# Nanobody variants against ribosomal protein bS6

Target, small ribosomal subunit protein bS6 from Deinococcus deserti: MNQYDLNLILNPNLSAEQVQIEKDYIETALKNVGAEVSNLDDLGNRRLAYQVGKDREGYYLMYTIKAGGNPEKDIASSLRLRDHVRRVLVVKDRPEWKTKKA

Starting nanobody: QVQLVESGGGVVQPGRSLRLSCAASGFTSDPNPNGWYRQAPGKQRELVARILRFSSFANYADSVKGRFTISRDNSKNTMYLQMNSLKPEDTAVYYCAANVFDSSGRASMHWGQGTQVTVSS

Folding the sequences together gives this model.
Amino acid sequence: MNQYDLNLILNPNLSAEQVQIEKDYIETALKNVGAEVSNLDDLGNRRLAYQVGKDREGYYLMYTIKAGGNPEKDIASSLRLRDHVRRVLVVKDRPEWKTKKA
Amino acid sequence: QVQLVESGGGVVQPGRSLRLSCAASGFTSDPNPNGWYRQAPGKQRELVARILRFSSFANYADSVKGRFTISRDNSKNTMYLQMNSLKPEDTAVYYCAANVFDSSGRASMHWGQGTQVTVSS
Repeated sequence: MNQYDLNLILNPNLSAEQVQIEKDYIETALKNVGAEVSNLDDLGNRRLAYQVGKDREGYYLMYTIKAGGNPEKDIASSLRLRDHVRRVLVVKDRPEWKTKKA
Repeated sequence: QVQLVESGGGVVQPGRSLRLSCAASGFTSDPNPNGWYRQAPGKQRELVARILRFSSFANYADSVKGRFTISRDNSKNTMYLQMNSLKPEDTAVYYCAANVFDSSGRASMHWGQGTQVTVSS
């Protein structure tokens, strides 16, 4: 199994309860594809960097997950179905031993 | 059909501890109380602690970090909130919550009836 960072940006105007609903959905979708969640950083409302247009703010979530196969497309496509999910980014996290000898 | 029942509230002095329980029944497959909320008079309901749906990791409101601990016993379909070093600001009705999703991904959030916690000298 490989480790991935799953970064999500949600609608910044969600109530606290609506954010928890989206978290539960995300975690259920991850379970359904056989992904294991090992951590969540709930970063809350943040502003986007200067590279993005008018909608600079978002509610940021960073999950750390372990999954087999190549899960990136399946995870992203299932989560992007949610109206309140503005961005989904799945990045494979390489173990330090794989990246040390550049 | 889905029921969440909170217990363990009461009146305590500042600095003391309480342990809340949330018993769940009526869930068809994955009984899933995974969050504690509170509502003080005149305030909006706020998340206090959440344990991740299929994991033991938990997140806490800043105001309770280091004092409160959420836990879950899946064999009993019961979630707990250990509240240490209680302060008057913790006075509120405490609710547990669970989400039930339909096949289209729409959620219905289920709440318990609440348990009163009062912290006063």

The site spans a helical face of the target, from A16 to K31, and strand residues from V37 to D42. The helical part mixes acidic E17, D24 and E27 with basic K23 and K31, polar Q20 and T28, and the more hydrophobic I21 and Y25. All three CDR loops and some framework residues of the binder meet it. Numbering is sequential along each chain and follows no antibody scheme.

All structures and outcomes here are computed predictions, not measurements. Each step makes one change to the reference, the best design so far, and only an improvement is carried forward.

## Step 1: R50E

Binder R50 in CDR2, which forms salt bridges with target D24 and E27 and lies against the like-charged K23, becomes glutamate. There is reason to expect that this weakens binding. The variant has no reliable pose, but trading two salt bridges for repulsion probably outweighs any attraction to K23.

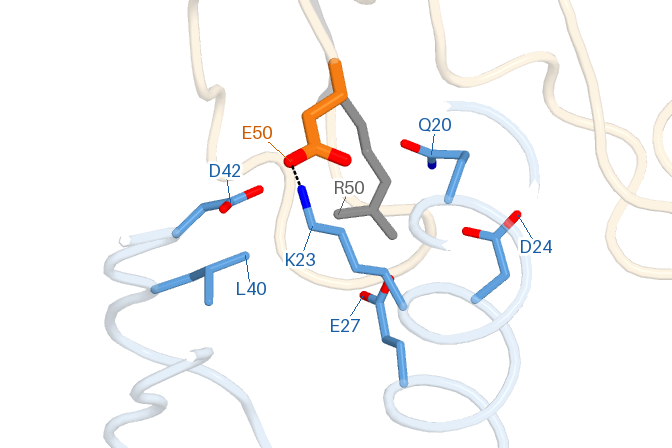
R50E near target K23, D24 and E27, with the old side chain gray, the new one orange and target residues blue. Here and below, any dashes link polar atoms that lie close in one sampled model; some don't hold up in repeat predictions, and the text doesn't count them.

## Step 2: N99Y

Tyrosine replaces N99 in CDR3, which touches target I21 and hydrogen bonds to D24. Predicted engagement of the target falls relative to the reference. The new contacts are uncertain, though the ring may be too large to fit this close to the helix.

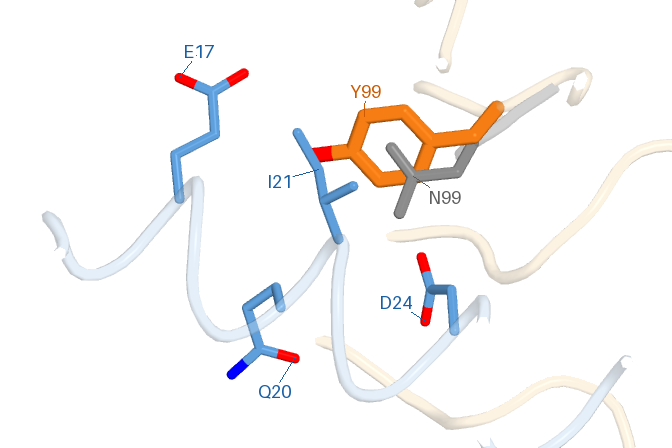
N99Y beside target Q20, I21 and D24.

## Step 3: L52Y

L52 in CDR2, resting against target E27 and V37, becomes tyrosine. With the reference as the baseline, this lowers the modelled affinity. No dependable placement emerges. A broad, rigid ring may fit poorly where the target's helix and strand meet.

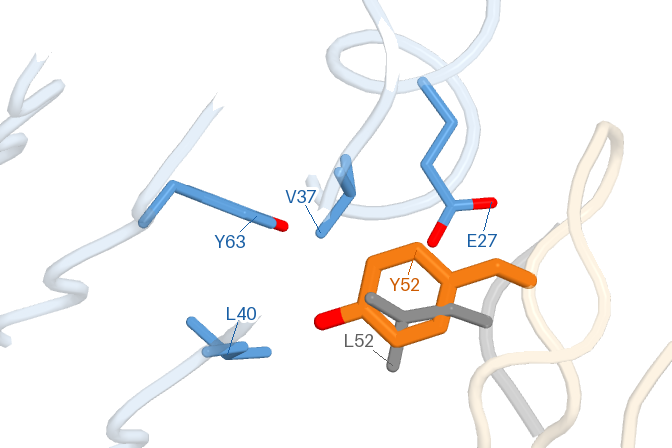
L52Y with target E27, V37, L40 and Y63.

## Step 4: L52R

Arginine now replaces the same leucine, next to target E27 and V37. With L52R, the binder is expected to bind less tightly. Its pose is unresolved. Arginine could in principle pair with E27, but placing a charge against nonpolar V37 may cost more than that gains.

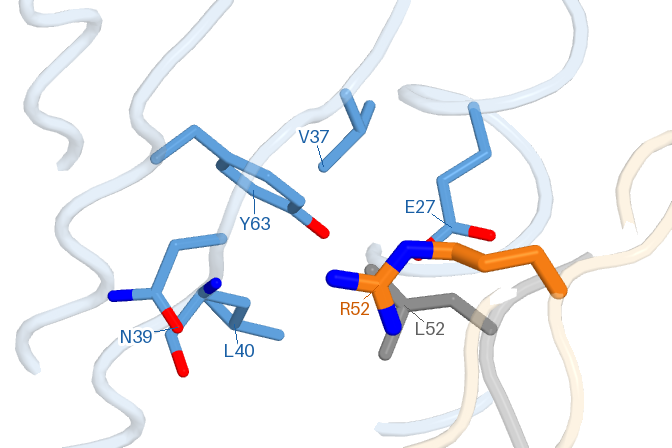
L52R among target E27, V37, N39 and L40.

## Step 5: F54D

F54 in CDR2, whose ring lies across target E27, T28 and K31, becomes aspartate. Weaker binding is the expected result. The contacts cannot be assigned, but aspartate presumably covers less of the helix and brings a negative charge close to E27.

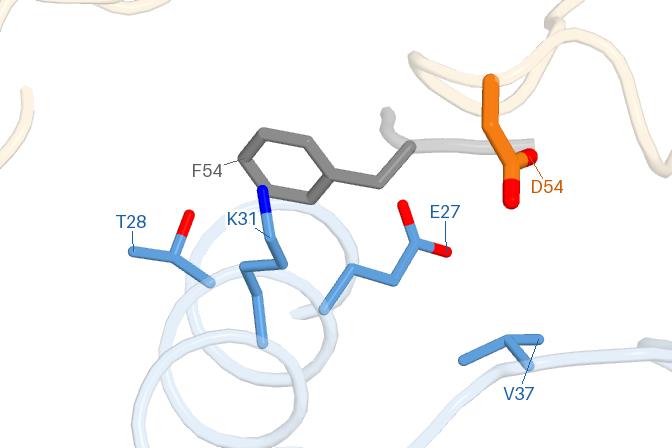
F54D laid onto the reference pose, with target E27, T28 and K31.

## Step 6: R53Y

Tyrosine replaces R53 in CDR2, which makes a salt bridge with target D24, a hydrogen bond to T28 and a backbone hydrogen bond to E27. The computed effect is reduced engagement. Without a trustworthy pose, the lost charge pairing with D24 is the simplest inference.

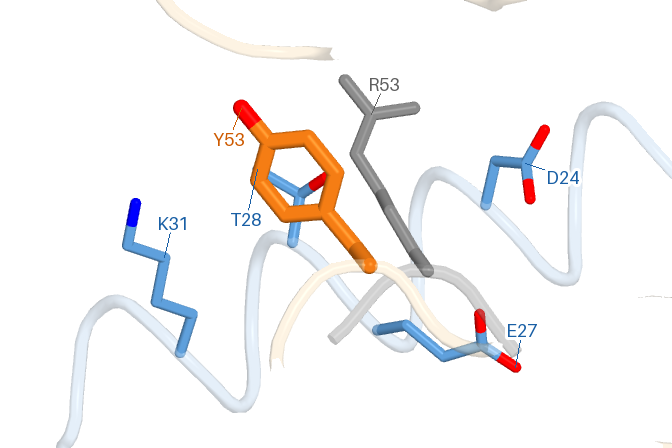
R53Y near target D24, E27, T28 and K31.

## Step 7: L52M

Binder L52, in contact with target E27 and V37, becomes methionine. Predicted affinity stays at about the baseline, so the reference keeps leucine. M52 retains both contacts and also reaches target L40 and Y63. A flexible nonpolar chain seems to fit here, although the extra reach brings no evident gain.

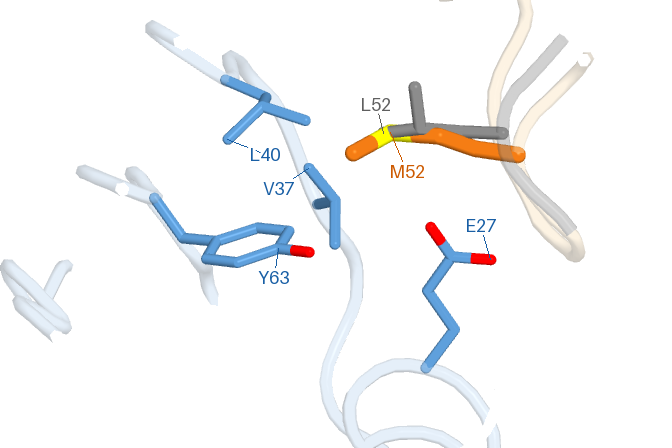
L52M with target E27, V37, L40 and Y63.

## Step 8: F54R

Arginine takes the place of binder F54, which covers target E27, T28 and K31. The binder is expected to hold on less tightly, and its position on the target is unclear. Since both charges fare poorly here, the loss of the aromatic ring is a likely common cause.

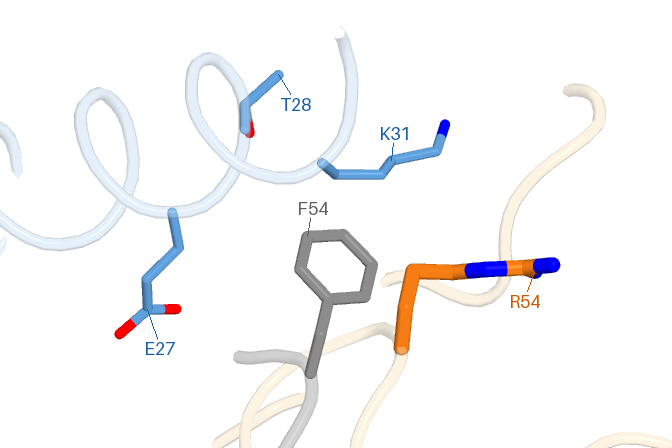
F54R beside target E27, T28 and K31.

## Step 9: F101Y

F101 in CDR3, which sits against target I21, D24 and Y25, gains a hydroxyl as tyrosine. There is reason to expect weaker binding. The variant cannot be placed with confidence. Its hydroxyl may lack room, or may be buried without a hydrogen bond partner.

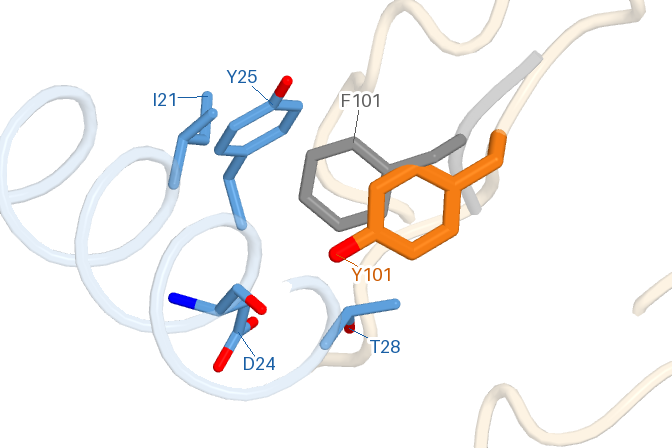
F101Y laid onto the reference pose, with target I21, D24 and Y25.

## Step 10: R53P

Binder R53, with its polar links to target D24, E27 and T28, becomes proline. Modelled engagement is reduced, and no clear binding geometry results. Proline cannot make the salt bridge, and its constrained backbone, which lacks an amide hydrogen, may also reshape CDR2.

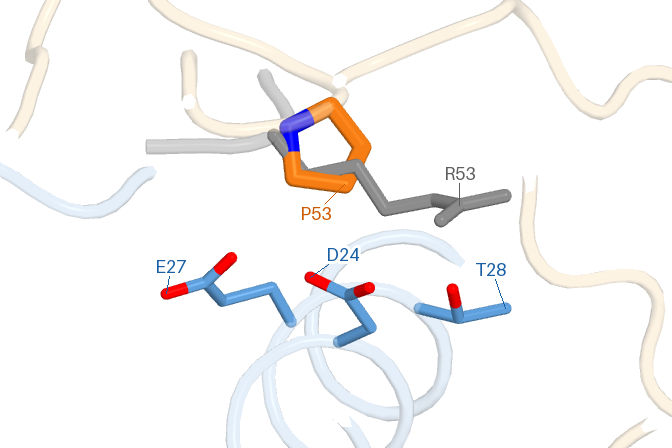
R53P near target D24, E27 and T28.

## Step 11: N34R

N34 in CDR1, hydrogen bonded to target D24, becomes arginine. Against the reference, this lowers predicted affinity, and the new contacts are unknown. A positive charge looks suited to D24, but binder R50 and R53 already pair with it, so another arginine may crowd and repel them.

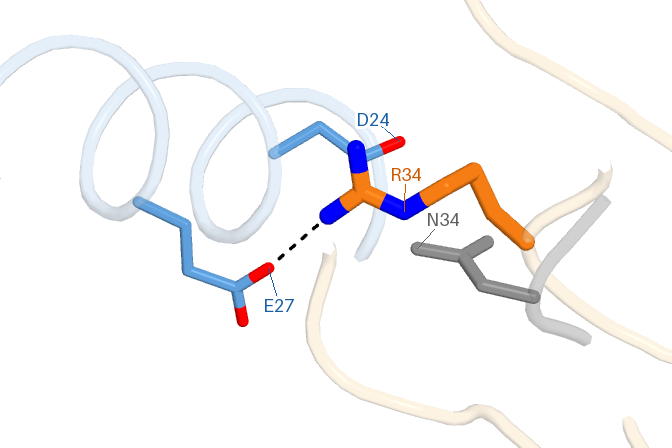
N34R with target D24 and E27.

## Step 12: M109L

Leucine replaces M109 in CDR3, which leans on target E17. With M109L, the binder is expected to bind less tightly. No reliable structure explains the effect of so conservative a change, though branched leucine may follow the surface less easily than methionine.

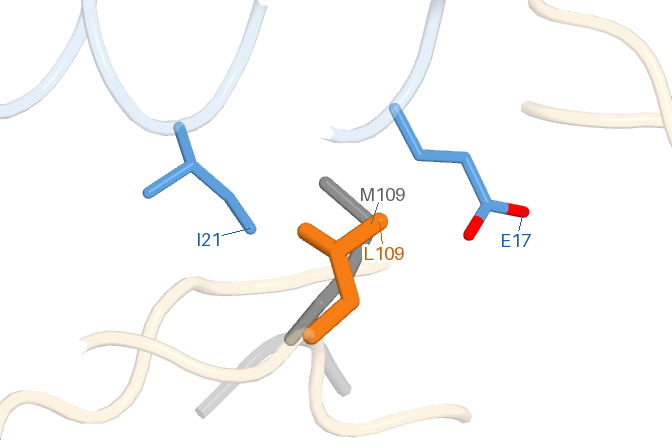
M109L beside target E17 and I21.

## Step 13: N99D

Binder N99, next to target I21 and hydrogen bonded to D24, becomes aspartate. The prediction points to weaker binding, with the pose left in doubt. Size hardly changes, so the likely cause is replacing a hydrogen bond donor with a negative charge facing D24.

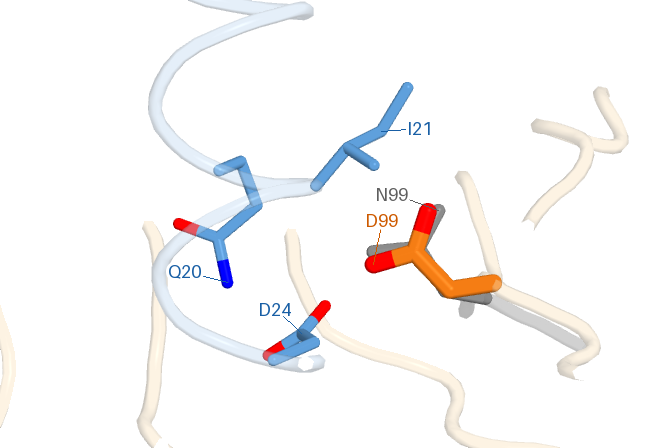
N99D near target Q20, I21 and D24.

## Step 14: F54Y

Binder F54, lying over target E27, T28 and K31, becomes tyrosine. Predicted engagement improves, and this variant becomes the reference. Y54 touches the same residues, so the contacts alone do not explain the gain. The hydroxyl may suit these polar surroundings while the ring preserves the packing.

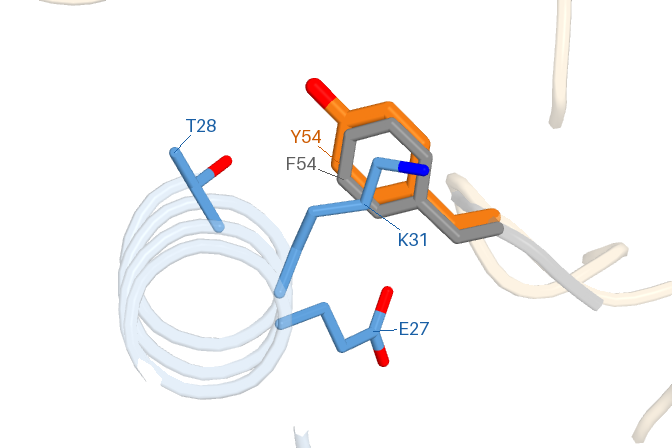
F54Y beside target E27, T28 and K31.

## Step 15: R53E

In the reference carrying Y54, binder R53 lies against target D24, forms a salt bridge with it and keeps a backbone hydrogen bond to E27. Changing it to glutamate sharply lowers the computed affinity. The pose is indeterminate, but reversing the charge probably turns attraction to this acidic patch into repulsion.

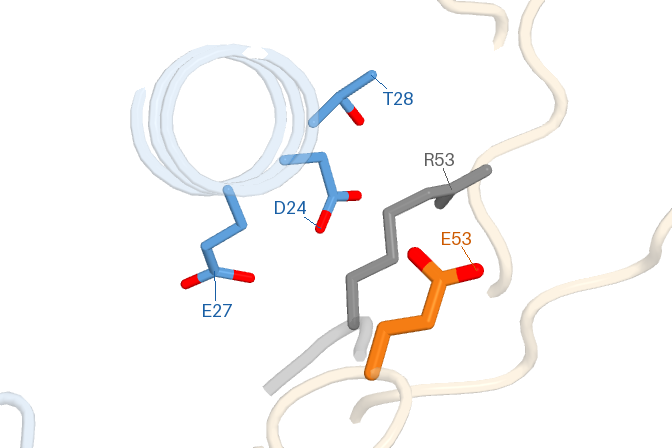
R53E laid onto the reference pose, with target D24, E27 and T28.

## Step 16: R53D

Aspartate replaces the same arginine, the partner of target D24 and E27. The binder is expected to bind far less tightly. Its contacts are again uncertain, and the shorter acid presumably shares glutamate's charge mismatch.

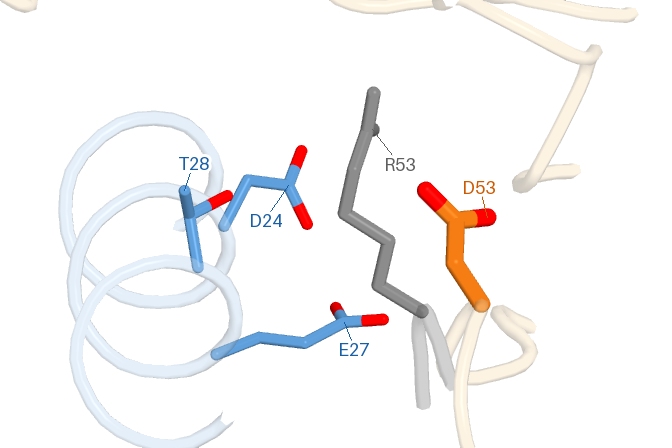
R53D near target D24, E27 and T28.

## Step 17: R53Y alongside Y54

Tyrosine again replaces binder R53 at target D24 and E27, this time with Y54 as its neighbor. There is reason to expect much weaker binding. No firm pose supports an explanation, but a neutral replacement faring so poorly suggests that the salt bridge itself matters.

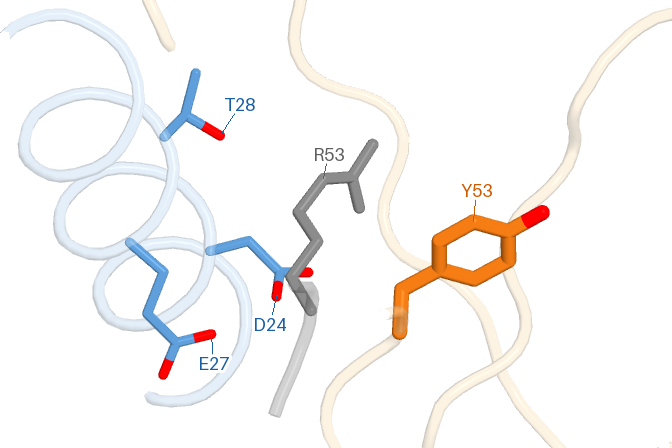
R53Y laid onto the reference pose, with target D24, E27 and T28.

## Step 18: A107T

A107 in CDR3, whose methyl group meets target I21, becomes threonine. Modelled engagement drops far below the reference, and the arrangement is unresolved. A larger, branched and more polar side chain may not fit between the loop and the helix.

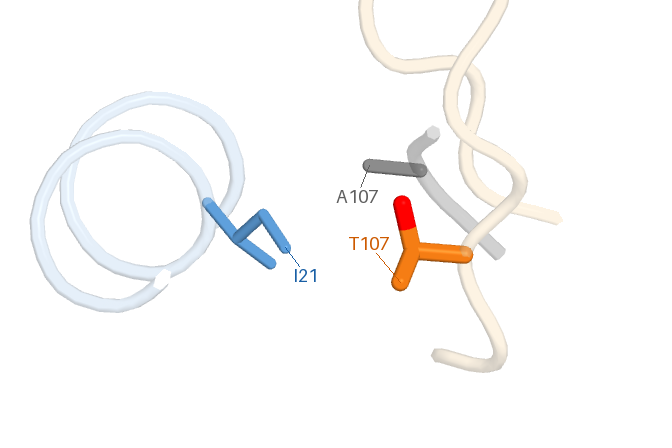
A107T beside target I21.

## Step 19: N99V

Valine replaces binder N99, which in this reference touches target I21 and D24 and hydrogen bonds to D24 and the backbone of Q20. With the reference as the baseline, N99V greatly raises predicted affinity, and it is carried forward. V99 nestles against Q20, I21 and D24 without those hydrogen bonds. A compact nonpolar group probably suits I21 and costs less to bury than an amide, while avoiding tyrosine's bulk and aspartate's charge.

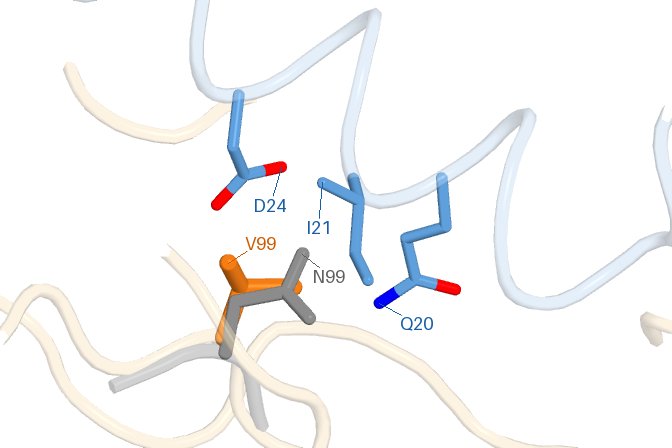
N99V near target Q20, I21 and D24.

## The resulting design

The best design carries F54Y and N99V. It is predicted to bind far better than the start, with moderate confidence in the modelled interface.

Final sequence: QVQLVESGGGVVQPGRSLRLSCAASGFTSDPNPNGWYRQAPGKQRELVARILRYSSFANYADSVKGRFTISRDNSKNTMYLQMNSLKPEDTAVYYCAAVVFDSSGRASMHWGQGTQVTVSS

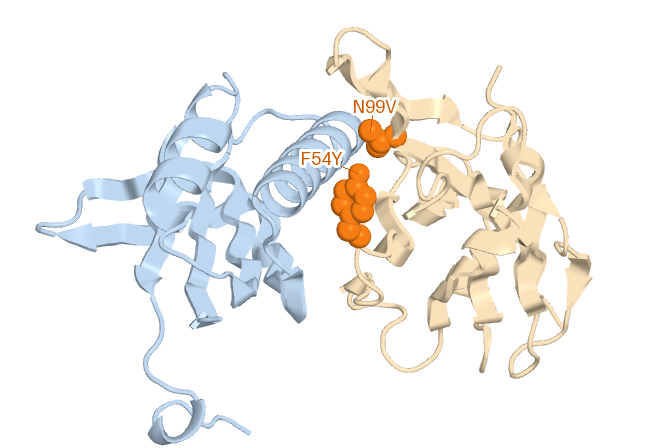
The whole final complex, with the target pale blue, the binder pale orange and the changed side chains Y54 and V99 as orange spheres.

## What this target wants from a binder

The predictions favor arginines at binder positions 50 and 53, both pairing with target D24 and R50 also with E27, supported by hydrogen bonds from the small, neutral binder N34. Around this polar center they favor closely fitted side chains: compact, nonpolar valine at 99 against target I21, an aromatic ring at 54, preferably tyrosine, and leucine or methionine at 52 beside target V37. In CDR3, F101, A107 and M109 are each preferred to the one alternative tried.

They disfavor acids at binder positions 50, 53, 54 and 99, every tested replacement of R53, added arginines at 34, 52 and 54, and tyrosine at 52, 99 and 101. Despite the acidic site, positive charge appears useful only where it fits, and even a hydrogen-bonding residue can be worth trading for snug nonpolar contact.